# Mutating a nanobody against a PqqD family protein

Target, a PqqD family protein from Planctobacterium marinum: MGLVRQHNMENYNIALHSIVTHSGDHIASELDNEVVMMSIEQGEYYGLGRIGSAIWRLIAEPTKVEDVVSHLTGVYNVSFNQCQEETLAFIQHLNDKGLILICD

Starting nanobody: EVQLVESGGGLVQTGGSLRLSCTASGSISSFSSMGWYRQVPGTQYELVAGIYVFNFLSYEDSVKGRFTISRDNAKNTLYLQMNSLKPEDTGMYYCAGKNRSTGRDSWGQGTQVTVSS

Folding the sequences together gives this model.
């Protein structure tokens, strides 16, 4: 069995078992403790917000999405189901923008 | 289906400002993402600004610092504040949202923005 590294595939759906990390195809810095990024390839500028910045920092190393959800529910007073749904949607959005890699 | 209706477009001179509004017929929280798109005649649609879950914001480079996307959930309205307008900003502006549960996109009918020199 070989490890298949997948990269910004538009048809790939992020799941709780997915392992993700930064793609490196961006310029990032912080403004008021929030991550801001520029993508030359996309011609876009991003502001990740408070929660998105926390997620971004968590996935600086390869991290399972399930563990991201567990961390957020442990830090924030939110329902588990809503946190799971929104975290999956957020990470899917990062993948769609080419900001992360999926490490099977 | 939640409908989206844009307003606030018009004719403005270079350097002027406009505020676009996009009012939803239902709860704006039903969208996992929303954005403003524009089309200049003879070109493809381009994303001008987007707002996503956790208030992840994106802006096309040419509008960064001049345009601000925001939303007011109580009014079910998405806004685009457009400052320091340039003739290059001329186009038809559309509000769109992706339904959280179905993944389907809803689009408004558009509002014209014309920036004269």
């Amino acid at each position: 069995m070989g490890l298949v590294r997948q990269h910004n595939m538009e048809n790939y759906n992020i799941a709780l078992h997915s392992i993700v990390t930064h793609s490196g195809d961006h310029i990032a810095s912080e403004l008021d403790n929030e991550v801001v990024m520029m993508s030359i390839e996309q011609g876009e500028y991003y502001g990740l917000g408070r929660i998105g910045s926390a997620i971004w920092r968590l996935i600086a190393e390869p991290t399972k999405v399930e563990d991201v959800v567990s961390h957020l529910t442990g830090v924030y007073n939110v329902s588990f189901n809503q946190c799971q749904e929104e975290t999956l949607a957020f990470i899917q959005h990062l993948n769609d923008k080419g900001l992360i890699l999926i490490c099977d | 289906e939640v409908q989206l209706v844009e307003s606030g477009g018009g004719l403005v001179q270079t350097g002027g400002s406009l505020r676009l509004s996009c009012t939803a017929s239902g709860s704006i929280s039903s969208f996992s993402s929303m954005g403003w798109y524009r089309q200049v005649p003879g070109t493809q649609y381009e994303l001008v600004a987007g707002i996503y879950v956790f208030n992840f914001l994106s802006y096309e480079d040419s509008v960064k610092g001049r345009f601000t996307i925001s939303r007011d959930n109580a009014k079910n309205t998405l806004y685009l504040q457009m400052n320091s307008l340039k003739p290059e900003d001329t186009g038809m502006y559309y509000c769109a949202g992706k339904n959280r549960s179905t993944g389907r996109d809803s689009w408004g009918q558009g509002t014209q923005v014309t920036v004269s020199s």

The site combines a helical surface of the target, including Ile51, Ile55, Phe90 and His93, with a strand running from Gly43 to Gly47. The nanobody meets it mainly through CDR2, while its CDR3 residue Arg100 forms a salt bridge with target Glu86. Both chains are numbered sequentially, without an antibody numbering scheme.

All structures and binding effects here are computed predictions, not experimental measurements. Each round mutates the template, the best nanobody so far, and is compared with it.

## Round 1

Mutating Phe54 to Arg is predicted to be severely damaging. In the template, this CDR2 ring nestles among target Ile51, Ile55, Glu86, Thr87 and Phe90. The variant cannot be placed reliably, but burying a charge in this largely nonpolar pocket is probably costly.

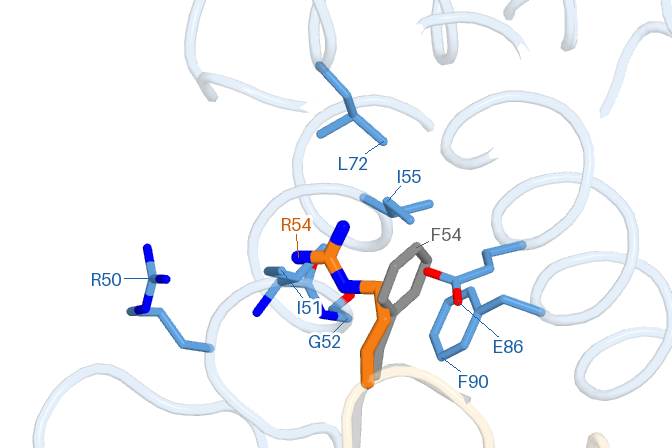
Phe54 to Arg, overlaid on the template's pose near target Ile51, Ile55 and Phe90, with the old side chain gray, the new one orange and target residues blue. Each close-up shows one of several predicted models, with close polar atoms joined by dashes; the text goes by what most predictions agree on, which may be fewer bonds.

## Round 2

With Tyr52 to Asp, Ser58 to Gly and Tyr59 to Phe, predicted affinity falls sharply. The original residues meet target His93, Tyr46 and the Tyr45 backbone, respectively. No dependable pose emerges; lost ring contact and a more flexible backbone are both possible causes.

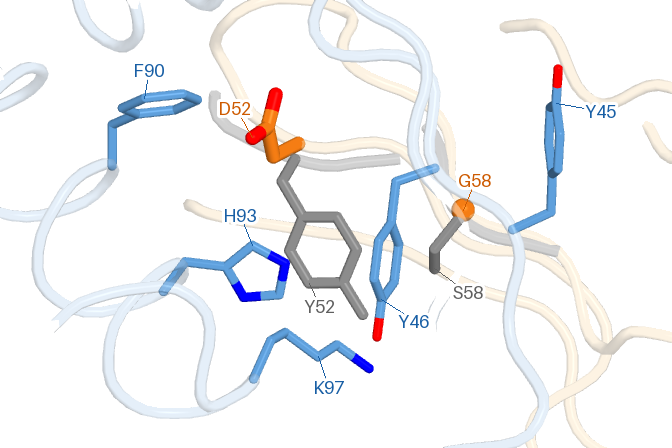
Tyr52 to Asp and Ser58 to Gly, overlaid on the template's pose near target Tyr46 and His93.

## Round 3

The combination of Tyr52 to Arg, Phe56 to Tyr and Tyr59 to Leu is far inferior by the score. Binder Phe56 normally lies against target Tyr46, Leu48, Phe90, His93 and Leu94. An added hydroxyl may suit this greasy patch poorly, though the pose is uncertain and two other mutations accompany it.

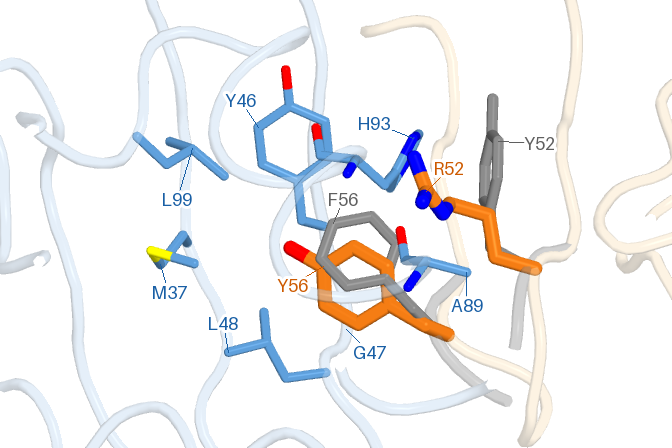
Phe56 to Tyr and Tyr52 to Arg, overlaid on the template's pose near target Tyr46, Leu48 and His93.

## Round 4

Val53 to Pro is predicted to diminish binding. The valine rests against target Ala89 and Phe90, and the variant's contacts are unresolved. Proline restricts the backbone and removes its amide hydrogen, which may distort CDR2.

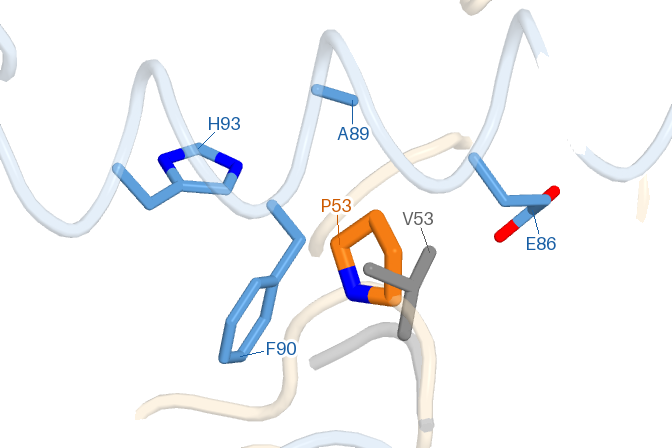
Val53 to Pro, with target Ala89 and Phe90.

## Round 5

A variant carrying Phe56 to Val, Ser58 to Ile and Tyr59 to Val is predicted to bind much more weakly. Its placement is unreliable. Valine may be too short for the patch around target Leu48, or the new branched residues may crowd the strand at target Tyr45 and Tyr46.

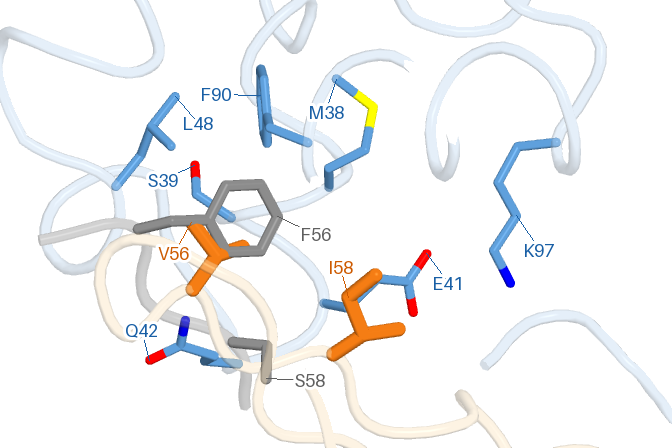
Phe56 to Val and Ser58 to Ile, with target Met38, Leu48 and Phe90.

## Round 6

Together, Tyr52 to Phe, Phe54 to Tyr and Tyr59 to Lys are predicted to be highly damaging. No trustworthy pose separates their effects. One possibility is that the pocket beside target Ile51 and Ile55 cannot accommodate an extra hydroxyl on the binder's ring.

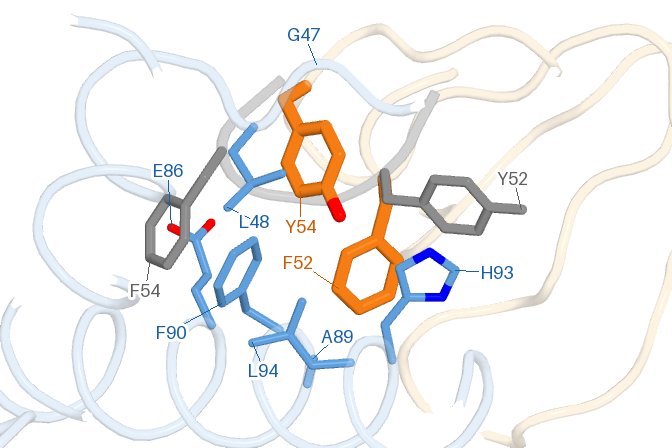
Phe54 to Tyr and Tyr52 to Phe, overlaid on the template's pose near target Glu86, Phe90 and His93.

## Round 7

Predicted affinity falls steeply with Asn55 to Ser and Leu57 to Asn. In the template, Asn55 only grazes target Gly47, Leu48 and Gly49, while Leu57 makes a backbone hydrogen bond with target Gly47. The variant's pose is uncertain, and either mutation might alter the loop shape supporting that bond.

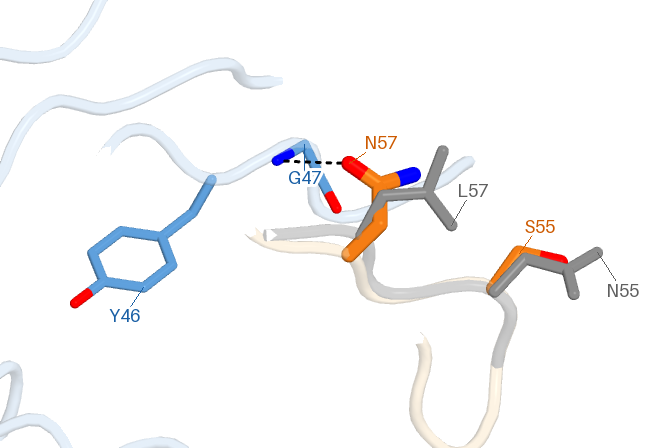
Leu57 to Asn and Asn55 to Ser, with target Tyr46 and Gly47.

## Round 8

Pairing Tyr52 to Thr with Leu57 to Ser is predicted to diminish binding greatly. Small polar residues replace the ring beside target His93 and the leucine opposite target Gly47. With no reliable pose, the loss cannot be assigned to either.

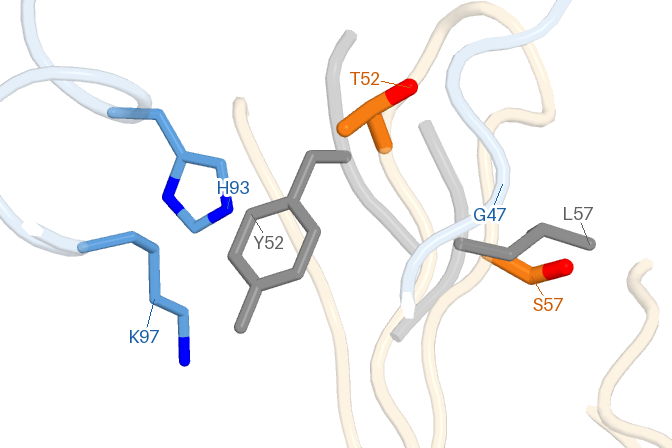
Tyr52 to Thr and Leu57 to Ser, overlaid on the template's pose near target Gly47 and His93.

## Round 9

Tyr52 to Lys, Ser58 to Gly and Tyr59 to Asp give a design that is inferior by the score. Charges replace the tyrosines at target His93 and Tyr45, and the pose is again doubtful. The contacts do not explain why this loss is milder than in round 2, which also has glycine at binder position 58.

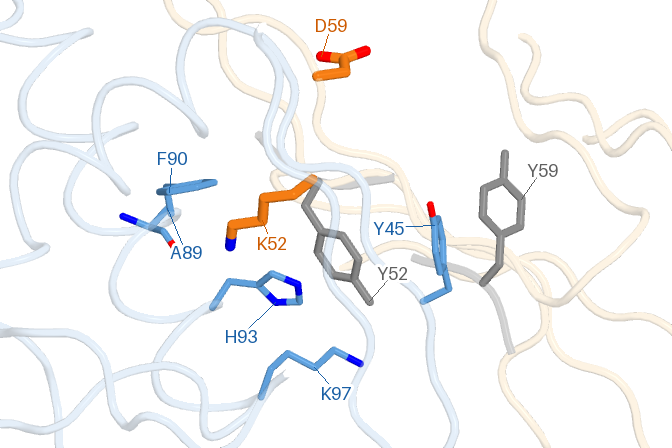
Tyr59 to Asp and Tyr52 to Lys, overlaid on the template's pose near target Tyr45, His93 and Lys97.

## Round 10

Combining Val53 to Pro with Ser58 to Lys is predicted to be very damaging. The variant has no settled placement. Because the proline alone costs less, a long, charged side chain beside target Tyr46 probably adds its own penalty.

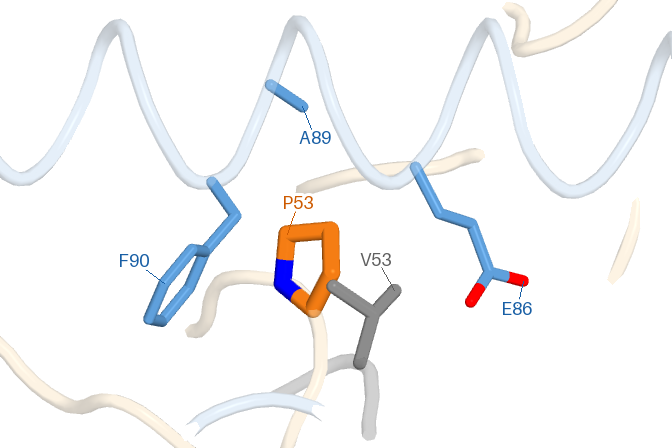
Val53 to Pro, with target Glu86, Ala89 and Phe90.

## Round 11

With Leu57 to Ile alone, the nanobody is predicted to bind far more weakly, and its pose becomes uncertain. The original bond to target Gly47 uses only backbone atoms, so it does not explain the result. Branching closer to the backbone may disturb the local conformation.

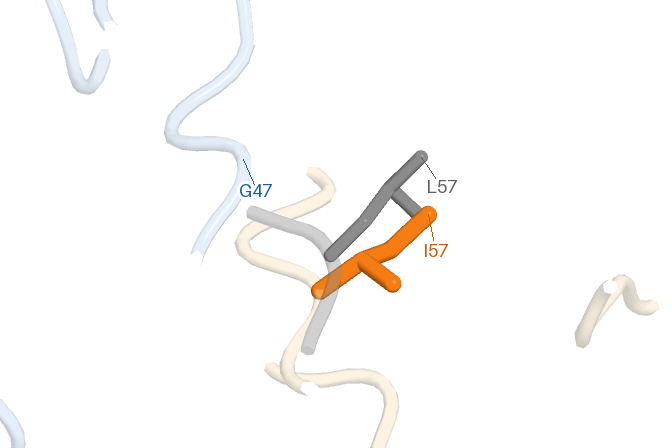
Leu57 to Ile, with target Gly47.

## Round 12

Ser32 to Thr and Val53 to Thr are together predicted to boost binding. In CDR1, position 32 previously has no steady contact, but its backbone now hydrogen bonds to target His93. Threonine 53 keeps valine's branched shape and adds a hydroxyl, exchanging nonpolar contact with target Ala89 and Phe90 for a hydrogen bond to the Phe90 backbone.

Binder Tyr52 also gains a hydrogen bond to target Lys97. These polar links plausibly explain the gain, though neither mutation is tested alone. Both enter the template.

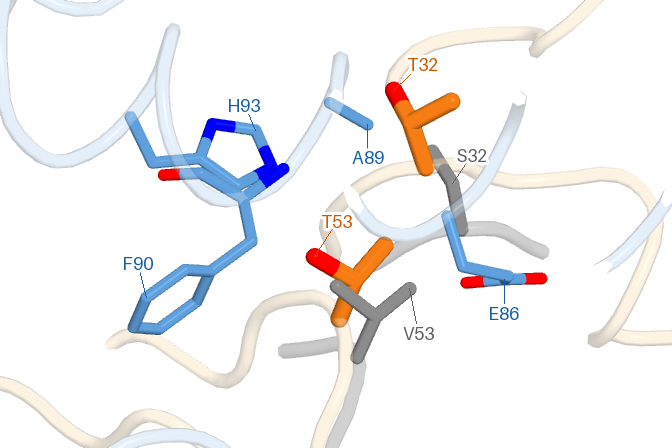
Val53 to Thr and Ser32 to Thr, with target Ala89, Phe90 and His93.

## Round 13

Tyr52 to Gly with Leu57 to Thr is far inferior by the score. The pose is unreliable, but glycine cannot reproduce the tyrosine's contacts with target His93 and Lys97. Threonine also repeats the branching of isoleucine opposite target Gly47.

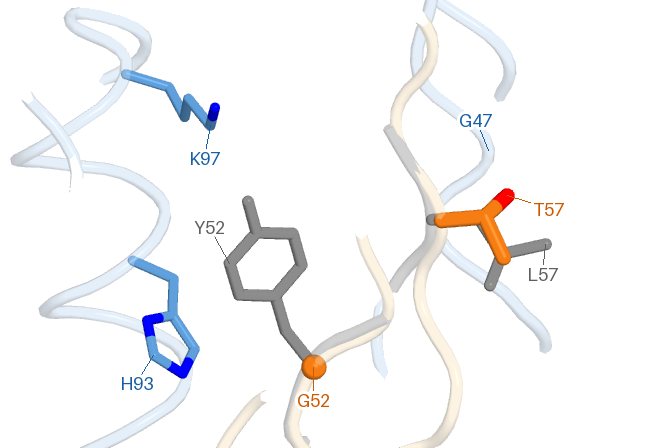
Leu57 to Thr and Tyr52 to Gly, overlaid on the template's pose near target Gly47, His93 and Lys97.

## Round 14

With Ser33 to Ala, Lys98 to Arg and Asp105 to Glu, predicted affinity rises. CDR1 position 33 trades a faint contact with target His93 for packing against target Leu3, a suitable partner for alanine's methyl group. The two CDR3 positions, previously without steady contacts, now brush that leucine, and binder Thr53 gains contact with target Glu86.

Engaging the target's N-terminal loop may account for the improvement, although the individual contributions are unknown. All three mutations join the template.

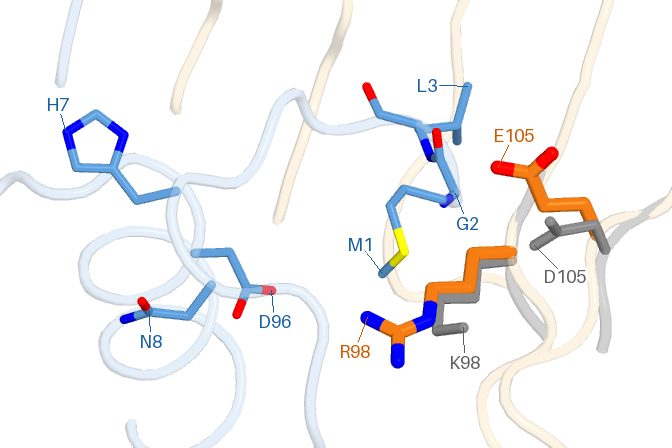
Asp105 to Glu and Lys98 to Arg, with target Met1, Gly2 and Leu3.

## Round 15

Introducing Tyr52 to Gln and Arg100 to Lys is predicted to diminish binding sharply. The glutamine touches and hydrogen bonds to target His93, but the bond to target Lys97 disappears. The lysine still touches target Glu85, yet lacks the arginine's salt bridges to target Glu85 and Glu86.

Binder Thr53 also loses its bond to the target Phe90 backbone. One new hydrogen bond apparently cannot offset these losses.

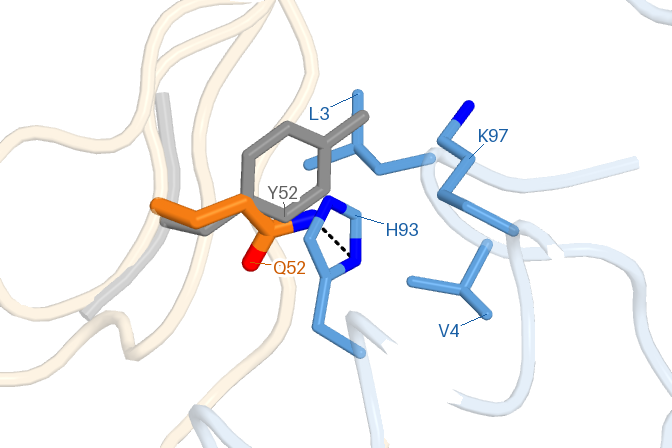
Tyr52 to Gln, with target Leu3, His93 and Lys97.

## Round 16

Phe54 to Gln makes predicted affinity fall steeply, leaving no credible pose. Since neutral glutamine fares badly as arginine does, charge is unlikely to be the whole problem. The pocket lined by target Ile51, Ile55 and Phe90 seems to need a nonpolar occupant.

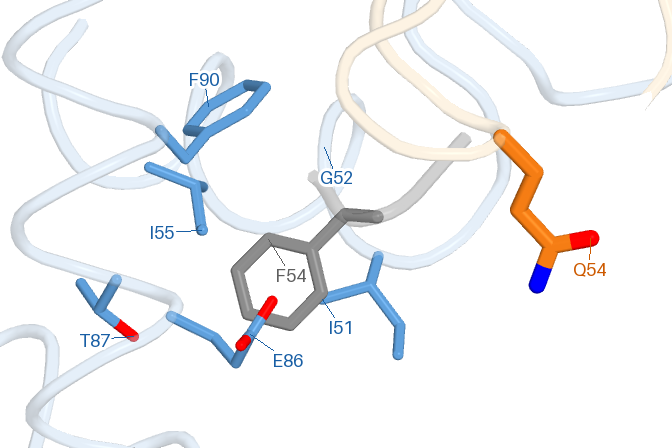
Phe54 to Gln, overlaid on the template's pose near target Ile51, Ile55 and Phe90.

## Round 17

Ser58 to Trp is predicted to be strongly damaging. The indole retains contact with target Tyr46 and reaches target Glu44, while binder Tyr59 gains packing against target Tyr45. These added contacts do not explain the loss, though such bulk may strain the strand pairing.

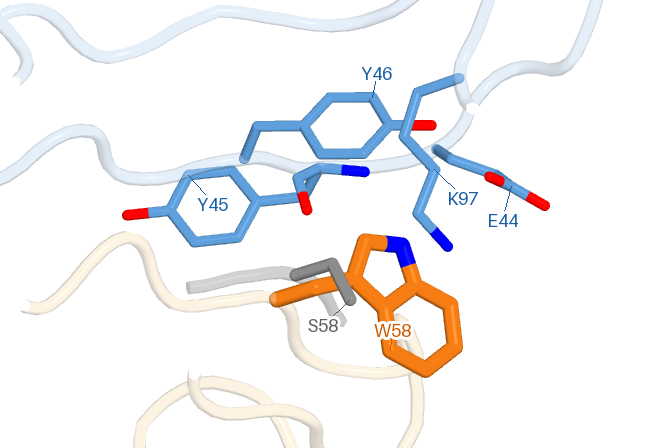
Ser58 to Trp, with target Glu44, Tyr45 and Tyr46.

## Round 18

Phe56 to Met is predicted to be advantageous. Methionine keeps the contacts with target Tyr46, Leu48, Phe90 and Leu94, giving up His93. Binder Tyr52 now also leans against target Lys97 and binder Asp61 against target Tyr45, while binder Arg100 stops packing against target Glu85.

A long, flexible, nonpolar side chain may fit this patch better than a rigid ring and let its neighbours settle. The mutation is kept.

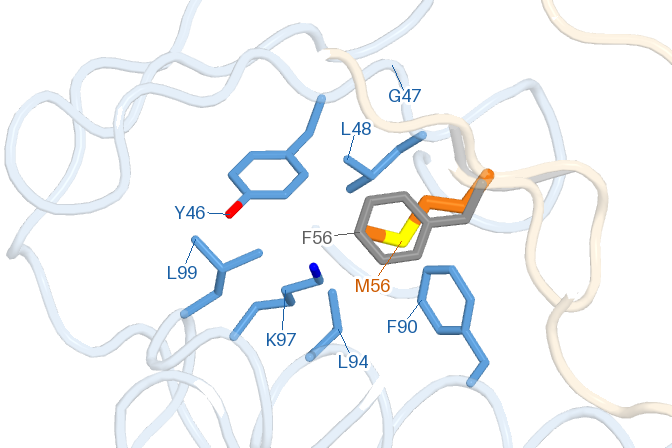
Phe56 to Met, with target Tyr46, Leu48, Phe90 and Leu94.

## The resulting design

The best design carries Thr32, Ala33, Thr53, Met56, Arg98 and Glu105. It is far superior to the starting nanobody by the score, and its interface is predicted with confidence.

Final nanobody: EVQLVESGGGLVQTGGSLRLSCTASGSISSFTAMGWYRQVPGTQYELVAGIYTFNMLSYEDSVKGRFTISRDNAKNTLYLQMNSLKPEDTGMYYCAGRNRSTGRESWGQGTQVTVSS

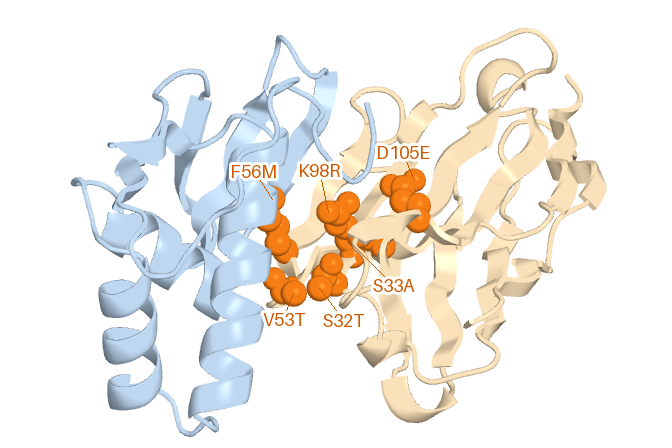
The final complex, with the target pale blue, the binder pale orange and side chains that differ from the start as orange spheres.

## What this target wants

The predictions favor two nonpolar anchors in CDR2: Phe54 in the pocket by target Ile51, Ile55 and Phe90, and Met56 against target Leu48 and Leu94. Beside them, binder Leu57, Tyr59 and Asp61 pair through their backbones with target Gly47, Tyr45 and Gly43, with a small serine favored at binder position 58.

Around this core, the preferred design uses Tyr52 to reach target His93 and Lys97, Thr32 and Thr53 to hydrogen bond with the target helix, and Arg100 to pair with target Glu86. Binder Ala33, Tyr37 and Leu47 meet target Leu3, and binder Arg98 meets target Val4. Support for the residues at binder positions 32, 33, 52, 59, 98 and 100, and for threonine at 53, comes only from combined mutations.

The predictions most clearly disfavor polar or charged residues at binder position 54, proline at 53, great bulk at 58 and even a conservative replacement of Leu57.